# Shaping a nanobody against an acidic helical surface of a MazG-like protein

A surface that mixes carboxylates with hydrophobic side chains poses a chemical problem: a binder must cover the nonpolar parts without stripping water from charges it cannot pair. The target here, a putative MazG NTP pyrophosphohydrolase catalytic core protein from Actinomycetes, presents such a surface on its helices.

Target sequence: MTKDDNRSNDLLFAVSQWIDNAPQNEGRDPEALLWGRTAKVSEEAGEVIAALVGALGHNPRKGVHDTLEHVEYELLDVSMTALCAVAHLYSRRGEKPDLLGLLDQHIRTVAERAGVAEPPR

Starting nanobody: EVQLQASGGGLVQAGGSLRLSCAASGSSVDSFLVAWYRQSPGKERELVAKSLFGVLSVADSVKGRFTISNDAAKNTVDLQMNSLKPEDTAVYYCNAFRKTYSGGGPTKTDVWGQGTQVTVSS

Backbone model:
């Protein structure tokens, strides 16, 4: 059962539109914009790796110079960026589905395929 | 231009309480990941508590004894430390971290306050 639109879903689409409407994107080729939005996910994932290397001190010259809390932040930022890119894909077709509901369904599907028992209520 | 000031440390008897405060100037703490760490001599720095997007949590080692809270009026993130033990003796540091987005891409802000000494006598 699809959940109703909520404030977070509206904000995801609004943030996606805000990015697309930035002055540097005015009149931009739609395919170039799509490339930019999806490539941003890989860029943000790179920030996660950099933070993790710093948090664990796996570069002996630099040692520990970051935190796992910054890694958590960067991972949430990747997740936000990815969902906004999905919002962009739907906006190209004039659609506005419940993105958090889609993510929830994907989580359930992956857990079921992996044989992970649902946690107790 | 965000600056942090940690305060509230001191000497206290075991079983006592202290309240640490991480005061921010230049921007609202609500827009940051704010974390409290502590470090004893010869040991690695460890997370004590954090505030991330309004979600507050404390480390398992201090659960039930320490509480973290945001004070929007004072623009602080506070650490209430109860039932203090000699093992809690350390320098306590606060950190504020966020990313902001502008025309040139993301800018990271990563600011550490000066430490405040907490000493718990047996």
């Amino acid at each position: 059962m699809t959940k109703d639109d909520n404030r977070s879903n509206d904000l995801l689409f609004a943030v996606s539109q805000w990015i697309d409407n930035a002055p540097q994107n005015e009149g931009r080729d739609p395919e170039a914009l799509l490339w930019g939005r999806t490539a941003k996910v890989s860029e943000e994932a790179g920030e996660v790796i950099a933070a993790l290397v710093g948090a664990l001190g796996h570069n002996p010259r630099k040692g520990v110079h970051d935190t796992l809390e910054h890694v958590e932040y960067e991972l949430l930022d990747v997740s936000m960026t990815a969902l906004c890119a999905v919002a962009h894909l739907y906006s190209r077709r004039g659609e506005k589905p419940d993105l958090l509901g889609l993510l929830d369904q994907h989580i359930r599907t992956v857990a079921e395929r992996a044989g992970v028992a649902e946690p107790p209520r | 231009e965000v600056q942090l000031q940690a305060s509230g440390g001191g000497l206290v008897q075991a079983g006592g309480s202290l309240r640490l405060s991480c005061a921010a100037s230049g921007s609202s703490v609500d827009s940051f990941l704010v974390a409290w760490y502590r470090q004893s001599p010869g040991k690695e720095r460890e997370l004590v508590a954090k505030s991330l997007f309004g979600v507050l949590s404390v480390a398992d080692s201090v659960k039930g004894r320490f509480t973290i809270s945001n004070d929007a009026a004072k623009n602080t993130v506070d650490l209430q430390m109860n039932s203090l033990k000699p093992e809690d003796t350390a320098v306590y540091y606060c950190n504020a971290f966020r990313k902001t987005y502008s025309g040139g891409g993301p800018t990271k802000t990563d600011v550490w306050g000066q430490g405040t000494q907490v000493t718990v006598s047996s």

All structures and binding outcomes described here are computed, not measured. Residues are numbered sequentially along each chain, without an antibody numbering scheme.

In the starting model, the nanobody's L33, L52, F53 and F97 cover the target stretch from E69 to L76, while its K50, K99 and K108 pair with acidic groups. Each mutant is built from, and compared with, the best design so far.

## L33N, Y101N and G103S

With L33N in CDR1 and Y101N and G103S in CDR3, predicted binding is far weaker. Originally, L33 rests against target E69, H70 and Y73, Y101 hydrogen-bonds to target D77, and the G103 backbone bonds to target Q24. Asparagine is more polar than leucine and shorter than tyrosine, so packing and reach may both suffer. The mutant cannot be placed reliably, leaving its contacts unknown.

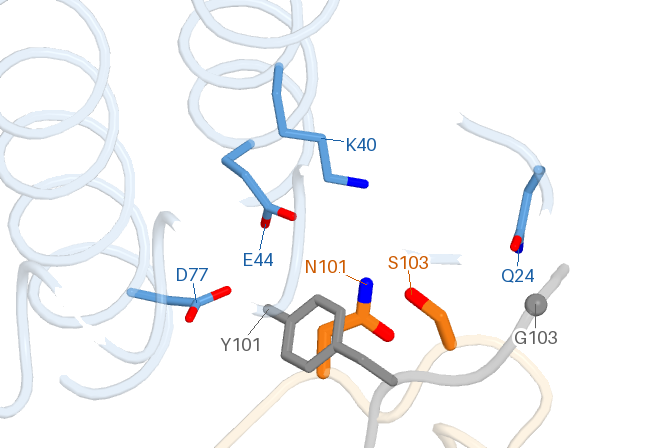
Y101N and G103S laid onto the earlier pose near target Q24, K40, E44 and D77, with old side chains gray, new ones orange and target residues blue. These views use one predicted model apiece and draw its polar contacts as dashes; only those that persist from model to model count as bonds in the text.

## F97A, K99S and K108T

The CDR3 mutations F97A, K99S and K108T cause a large predicted loss. F97 lies against target H70 and Y73, K99 forms salt bridges with target E44, E74 and D77, and K108 pairs with target E47 and E74. No dependable complex emerges, plausibly because small neutral residues replace neither the ring nor the charges.

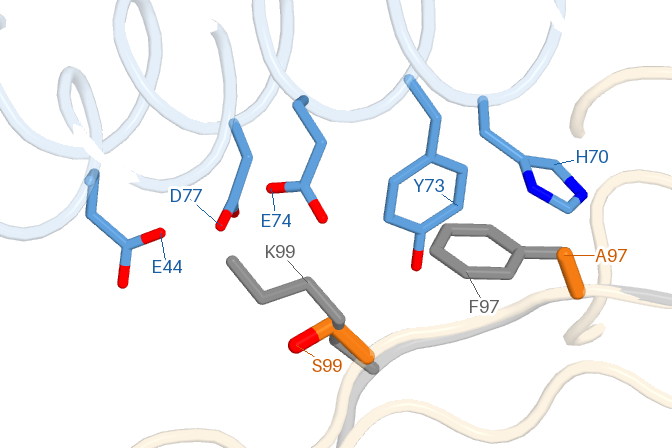
K99S and F97A overlaid on the earlier pose, with target E44, H70, Y73, E74 and D77.

## K50H, F53V and F97W

Combining K50H and F53V in CDR2 with F97W ranks far worse. K50 normally pairs with target E72, and F53 covers target Y73 and L76. Histidine is mostly uncharged, valine offers less surface, and tryptophan may crowd the space F97 occupies, although the pose is too uncertain to tell.

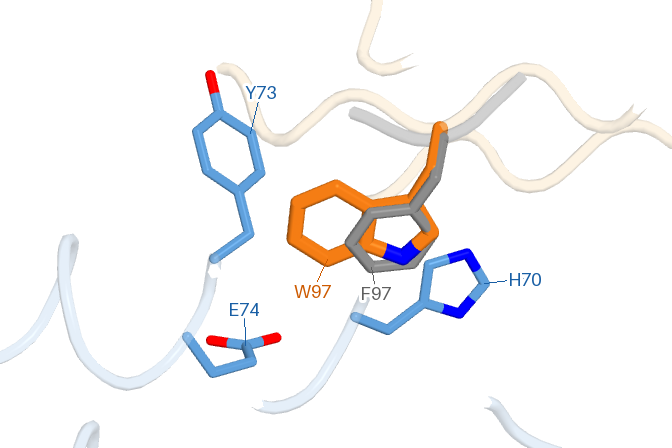
F97W beside target H70, Y73 and E74.

## F53W, Y101F and K108W

The mutant carrying F53W, Y101F and K108W is expected to reduce affinity sharply, and it has no convincing binding mode. It enlarges the ring beside target Y73 and L76, deletes the hydroxyl available to target D77 and removes the charge facing target E47 and E74. Added aromatic surface apparently does not compensate.

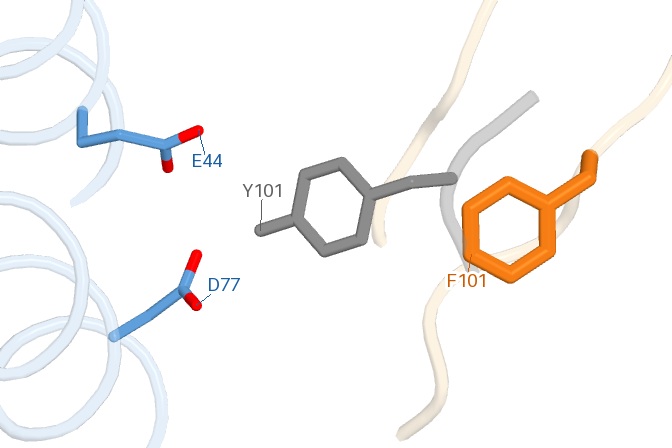
Y101F superimposed on the earlier pose, near target E44 and D77.

## F97H, Y101D and K108W

A large predicted loss follows F97H, Y101D and K108W. The ring against target H70 and Y73 becomes more polar, the hydrogen-bond partner of target D77 becomes an acid, and the K108 salt bridges become impossible. Repulsion is a reasonable inference, but there is no trustworthy pose to confirm it.

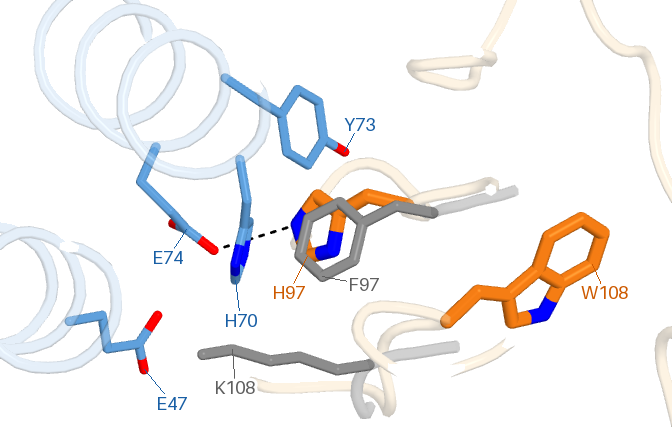
F97H and K108W with target E47, H70, Y73 and E74.

## S102D, G104P and P106F

The CDR3 mutant S102D, G104P and P106F ranks better. Previously, S102 and G104 have no stable contacts, and P106 only grazes target K40 and E44. Now P104 sits against target Q24 and forms a backbone hydrogen bond to target K40, F106 leans on target E47, and D102 brushes target W18, A22 and Q24. Y101 also settles against target D77, although the bond between G103 and target Q24 disappears.

Proline may stiffen this glycine-rich loop in a useful shape, but the individual contributions cannot be separated. All three mutations are carried forward.

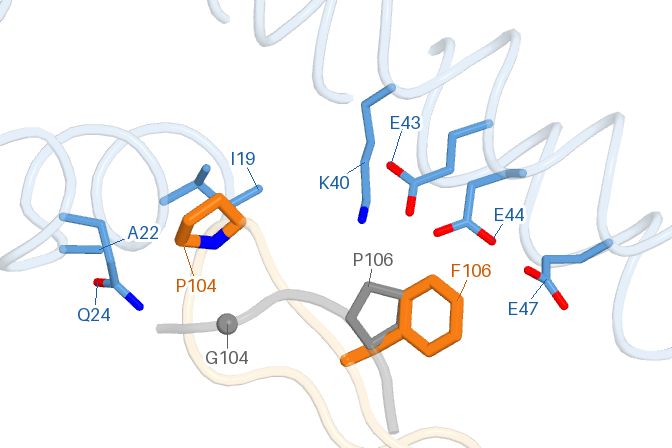
G104P and P106F, with the old binder laid onto the new pose, near target I19, A22, Q24, K40, E43, E44 and E47.

## N95L, F97V and P104T

Predicted binding is much weaker with N95L, F97V and P104T in CDR3. Leucine cannot reproduce the hydrogen bond from N95 to target H70, valine offers less cover for target H70 and Y73, and threonine may loosen the loop beside target Q24. These remain inferences, since the complex is poorly defined.

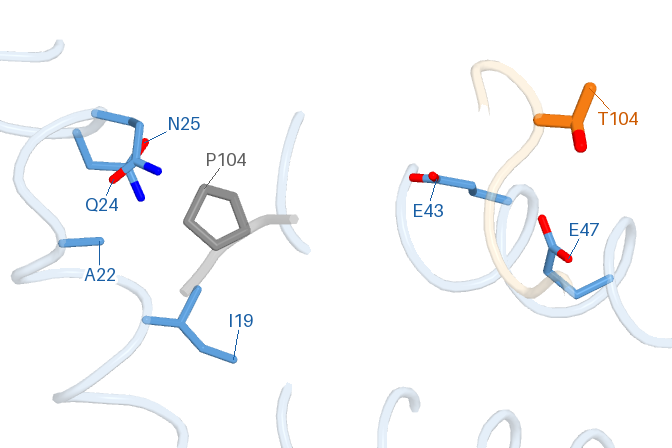
P104T placed on the earlier pose, with target I19, A22, Q24, N25, E43 and E47.

## N95Q, F97Q and K99H

Introducing N95Q, F97Q and K99H ranks far worse, with no reliable placement. The amide that bonds to target H70 is lengthened, and the neighbouring aromatic ring is removed. Histidine also lacks the reach and steady charge that probably let K99 engage target E44, E74 and D77 together.

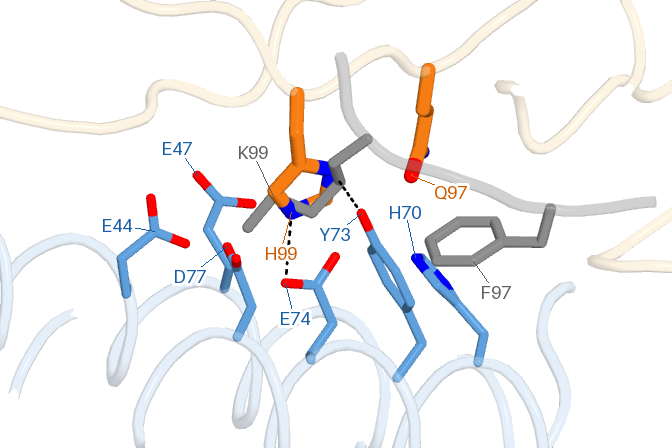
K99H and F97Q among target E44, E47, H70, Y73, E74 and D77.

## L33I, F106Y and D110E

The conservative set L33I, F106Y and D110E brings a large predicted loss. I33 keeps contact with target Y73 but loses target E69 and H70. In CDR3, E110 presses on target H70, which D110 only skims, and brings its negative charge close to target D66. K99 loses its packing against target E74 and D77, and Y101 loses a hydrogen bond to target E44.

Repulsion and looser packing seem to outweigh the additions: Y106 hydrogen-bonds to target E47 and contacts target K40, while P104 reaches target A22.

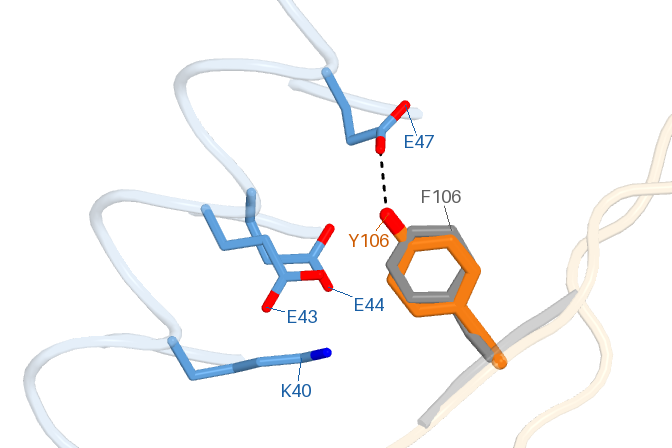
F106Y beside target K40, E43, E44 and E47.

## F97Y, P104V and K108E

Together, F97Y, P104V and K108E are expected to reduce affinity greatly, and the pose becomes uncertain. The charge reversal is an obvious suspect, since K108 faces target E47 and E74. However, the added hydroxyl near target H70 and Y73, or the loss of proline beside target Q24, could also contribute.

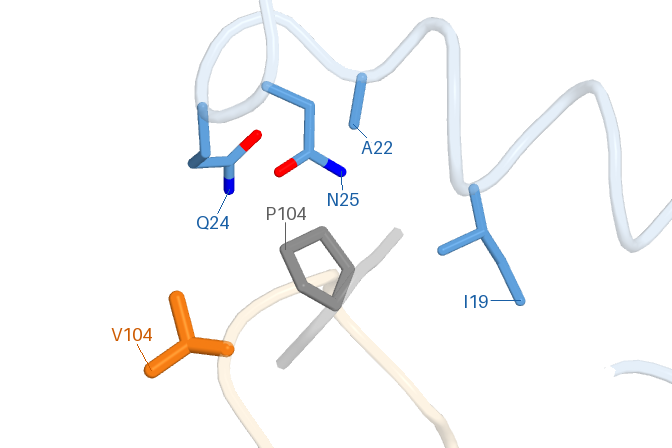
P104V overlaid on the earlier pose, near target I19, A22, Q24 and N25.

## K50T, F53H and R98M

With K50T, F53H and R98M, the design ranks far worse. Threonine cannot form the salt bridge to target E72, and histidine gives target Y73 a more polar neighbour. R98 in CDR3 only skims that tyrosine, but its charge may suit the acidic surroundings. Without a credible complex, the cause stays open.

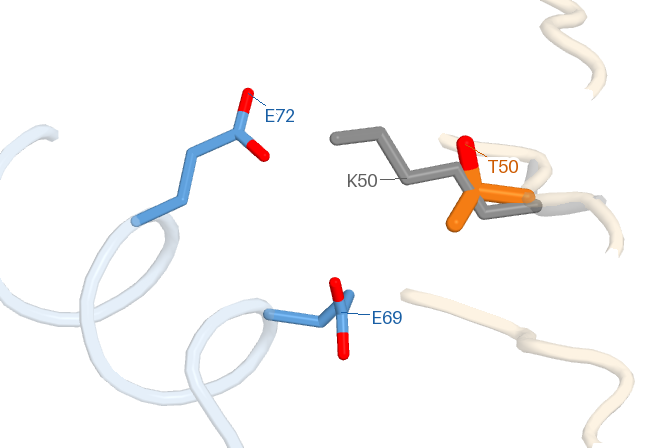
K50T laid onto the earlier pose, with target E69 and E72.

## L33H, K99H and Y101N

Predicted binding is far weaker for L33H, K99H and Y101N, and no firm pose is found. Leucine's nonpolar contact with target Y73 and the K99 salt bridges are both at risk. Asparagine is probably too short to match Y101, which in the best design so far contacts target W18 and bonds to target E44 and D77.

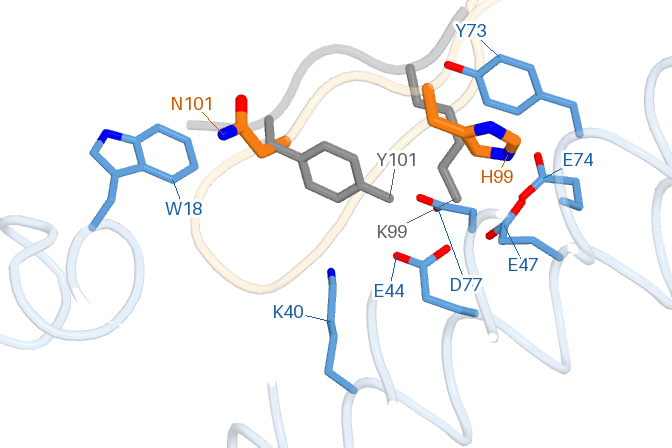
Y101N and K99H on the earlier pose, with target W18, K40, E44, E47, Y73, E74 and D77.

## L33H, N95Y and R98I

The combination L33H, N95Y and R98I gives a large predicted loss. Both L33 and N95 meet target H70, so rings at these positions may crowd it, while R98I removes a positive charge. The nanobody's position is again unresolved, so this explanation is tentative.

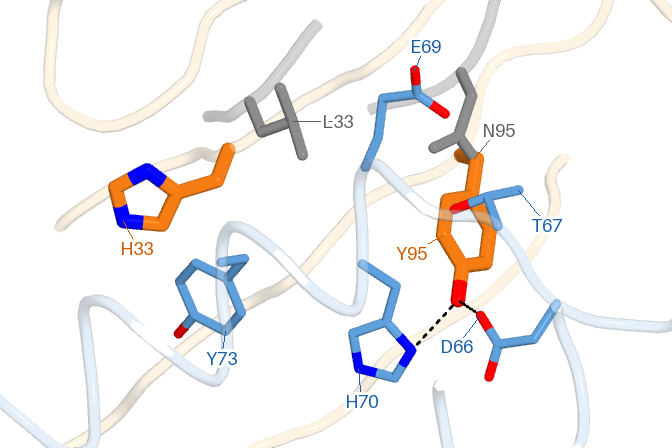
L33H and N95Y near target D66, T67, E69, H70 and Y73.

## Y101W, F106S and D110N

The mutations Y101W, F106S and D110N are expected to enhance affinity. W101 retains the contact with target W18 and the hydrogen bond to target D77, gives up the bond to target E44, and extends onto target V15, I19 and M80. Its indole seems well suited, combining a broad nonpolar face with a hydrogen-bond donor. P104 also gains contact with target A22.

S106 gives up the packing against target E47 and only grazes target E44, so a ring there appears dispensable in this setting. N110 still brushes target H70, now without a negative charge. None is tested alone, and all three are carried forward.

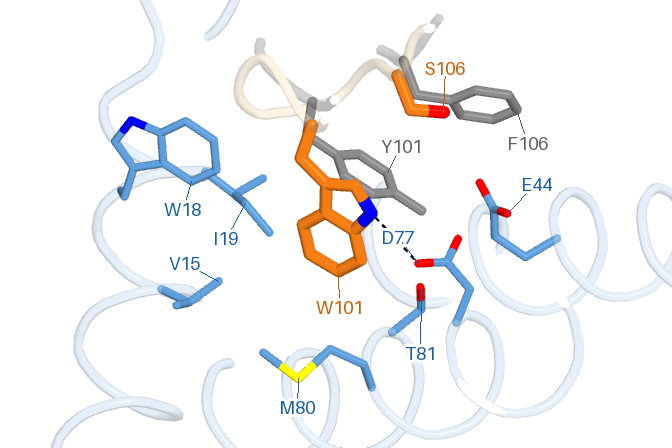
Y101W and F106S with target V15, W18, I19, E44, D77, M80 and T81.

## S31D, F32M and S57T

With S31D and F32M in CDR1 and S57T in CDR2, predicted binding is essentially unchanged. None of these positions contacts the target consistently before or after mutation, which fits the neutral outcome. The mutations are not kept.

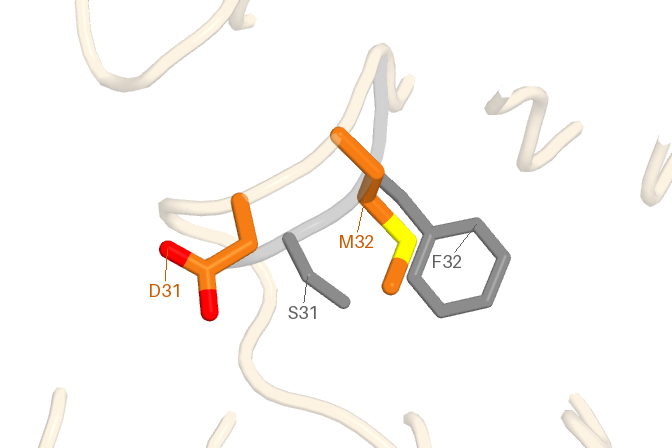
S31D and F32M, with no target residue close enough to be drawn.

## What the target asks of a binder

The best design overall differs from the start by Y101W, S102D, G104P, P106S and D110N. It ranks better than the starting nanobody, and its interface is confidently predicted.

Final nanobody: EVQLQASGGGLVQAGGSLRLSCAASGSSVDSFLVAWYRQSPGKERELVAKSLFGVLSVADSVKGRFTISNDAAKNTVDLQMNSLKPEDTAVYYCNAFRKTWDGPGSTKTNVWGQGTQVTVSS

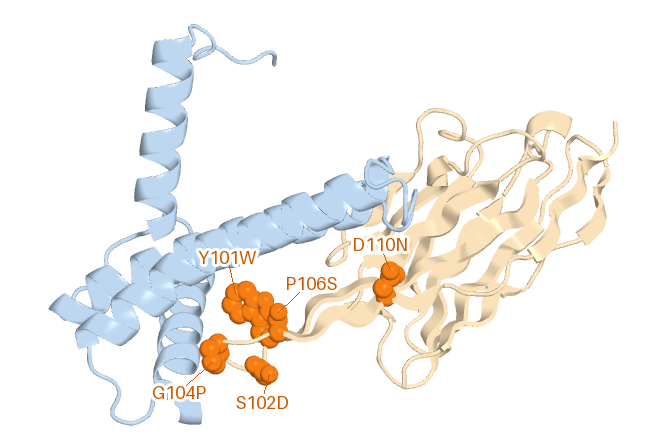
The final complex, with the target pale blue, the binder pale orange and side chains that differ from the start as orange spheres.

Because mutations come in groups, preferences at single positions are inferred. The predictions favor lysines at binder positions 50, 99 and 108, facing target E72, the E44/E74/D77 cluster and the E47/E74 pair, respectively. Around target H70 and Y73, they favor keeping the nonpolar L33, F53 and F97, with N95 as a compact hydrogen-bond partner. Framework Y37, L47 and W112 cover target T67 and E69, though they are never varied.

Further along CDR3, the predictions favor tryptophan at 101, spanning the target's hydrophobic patch and D77, and proline at 104, against target I19, A22 and Q24. They disfavor mutants that remove the paired lysines, bring acids near target carboxylates, or reshape the close fit around target H70 and Y73.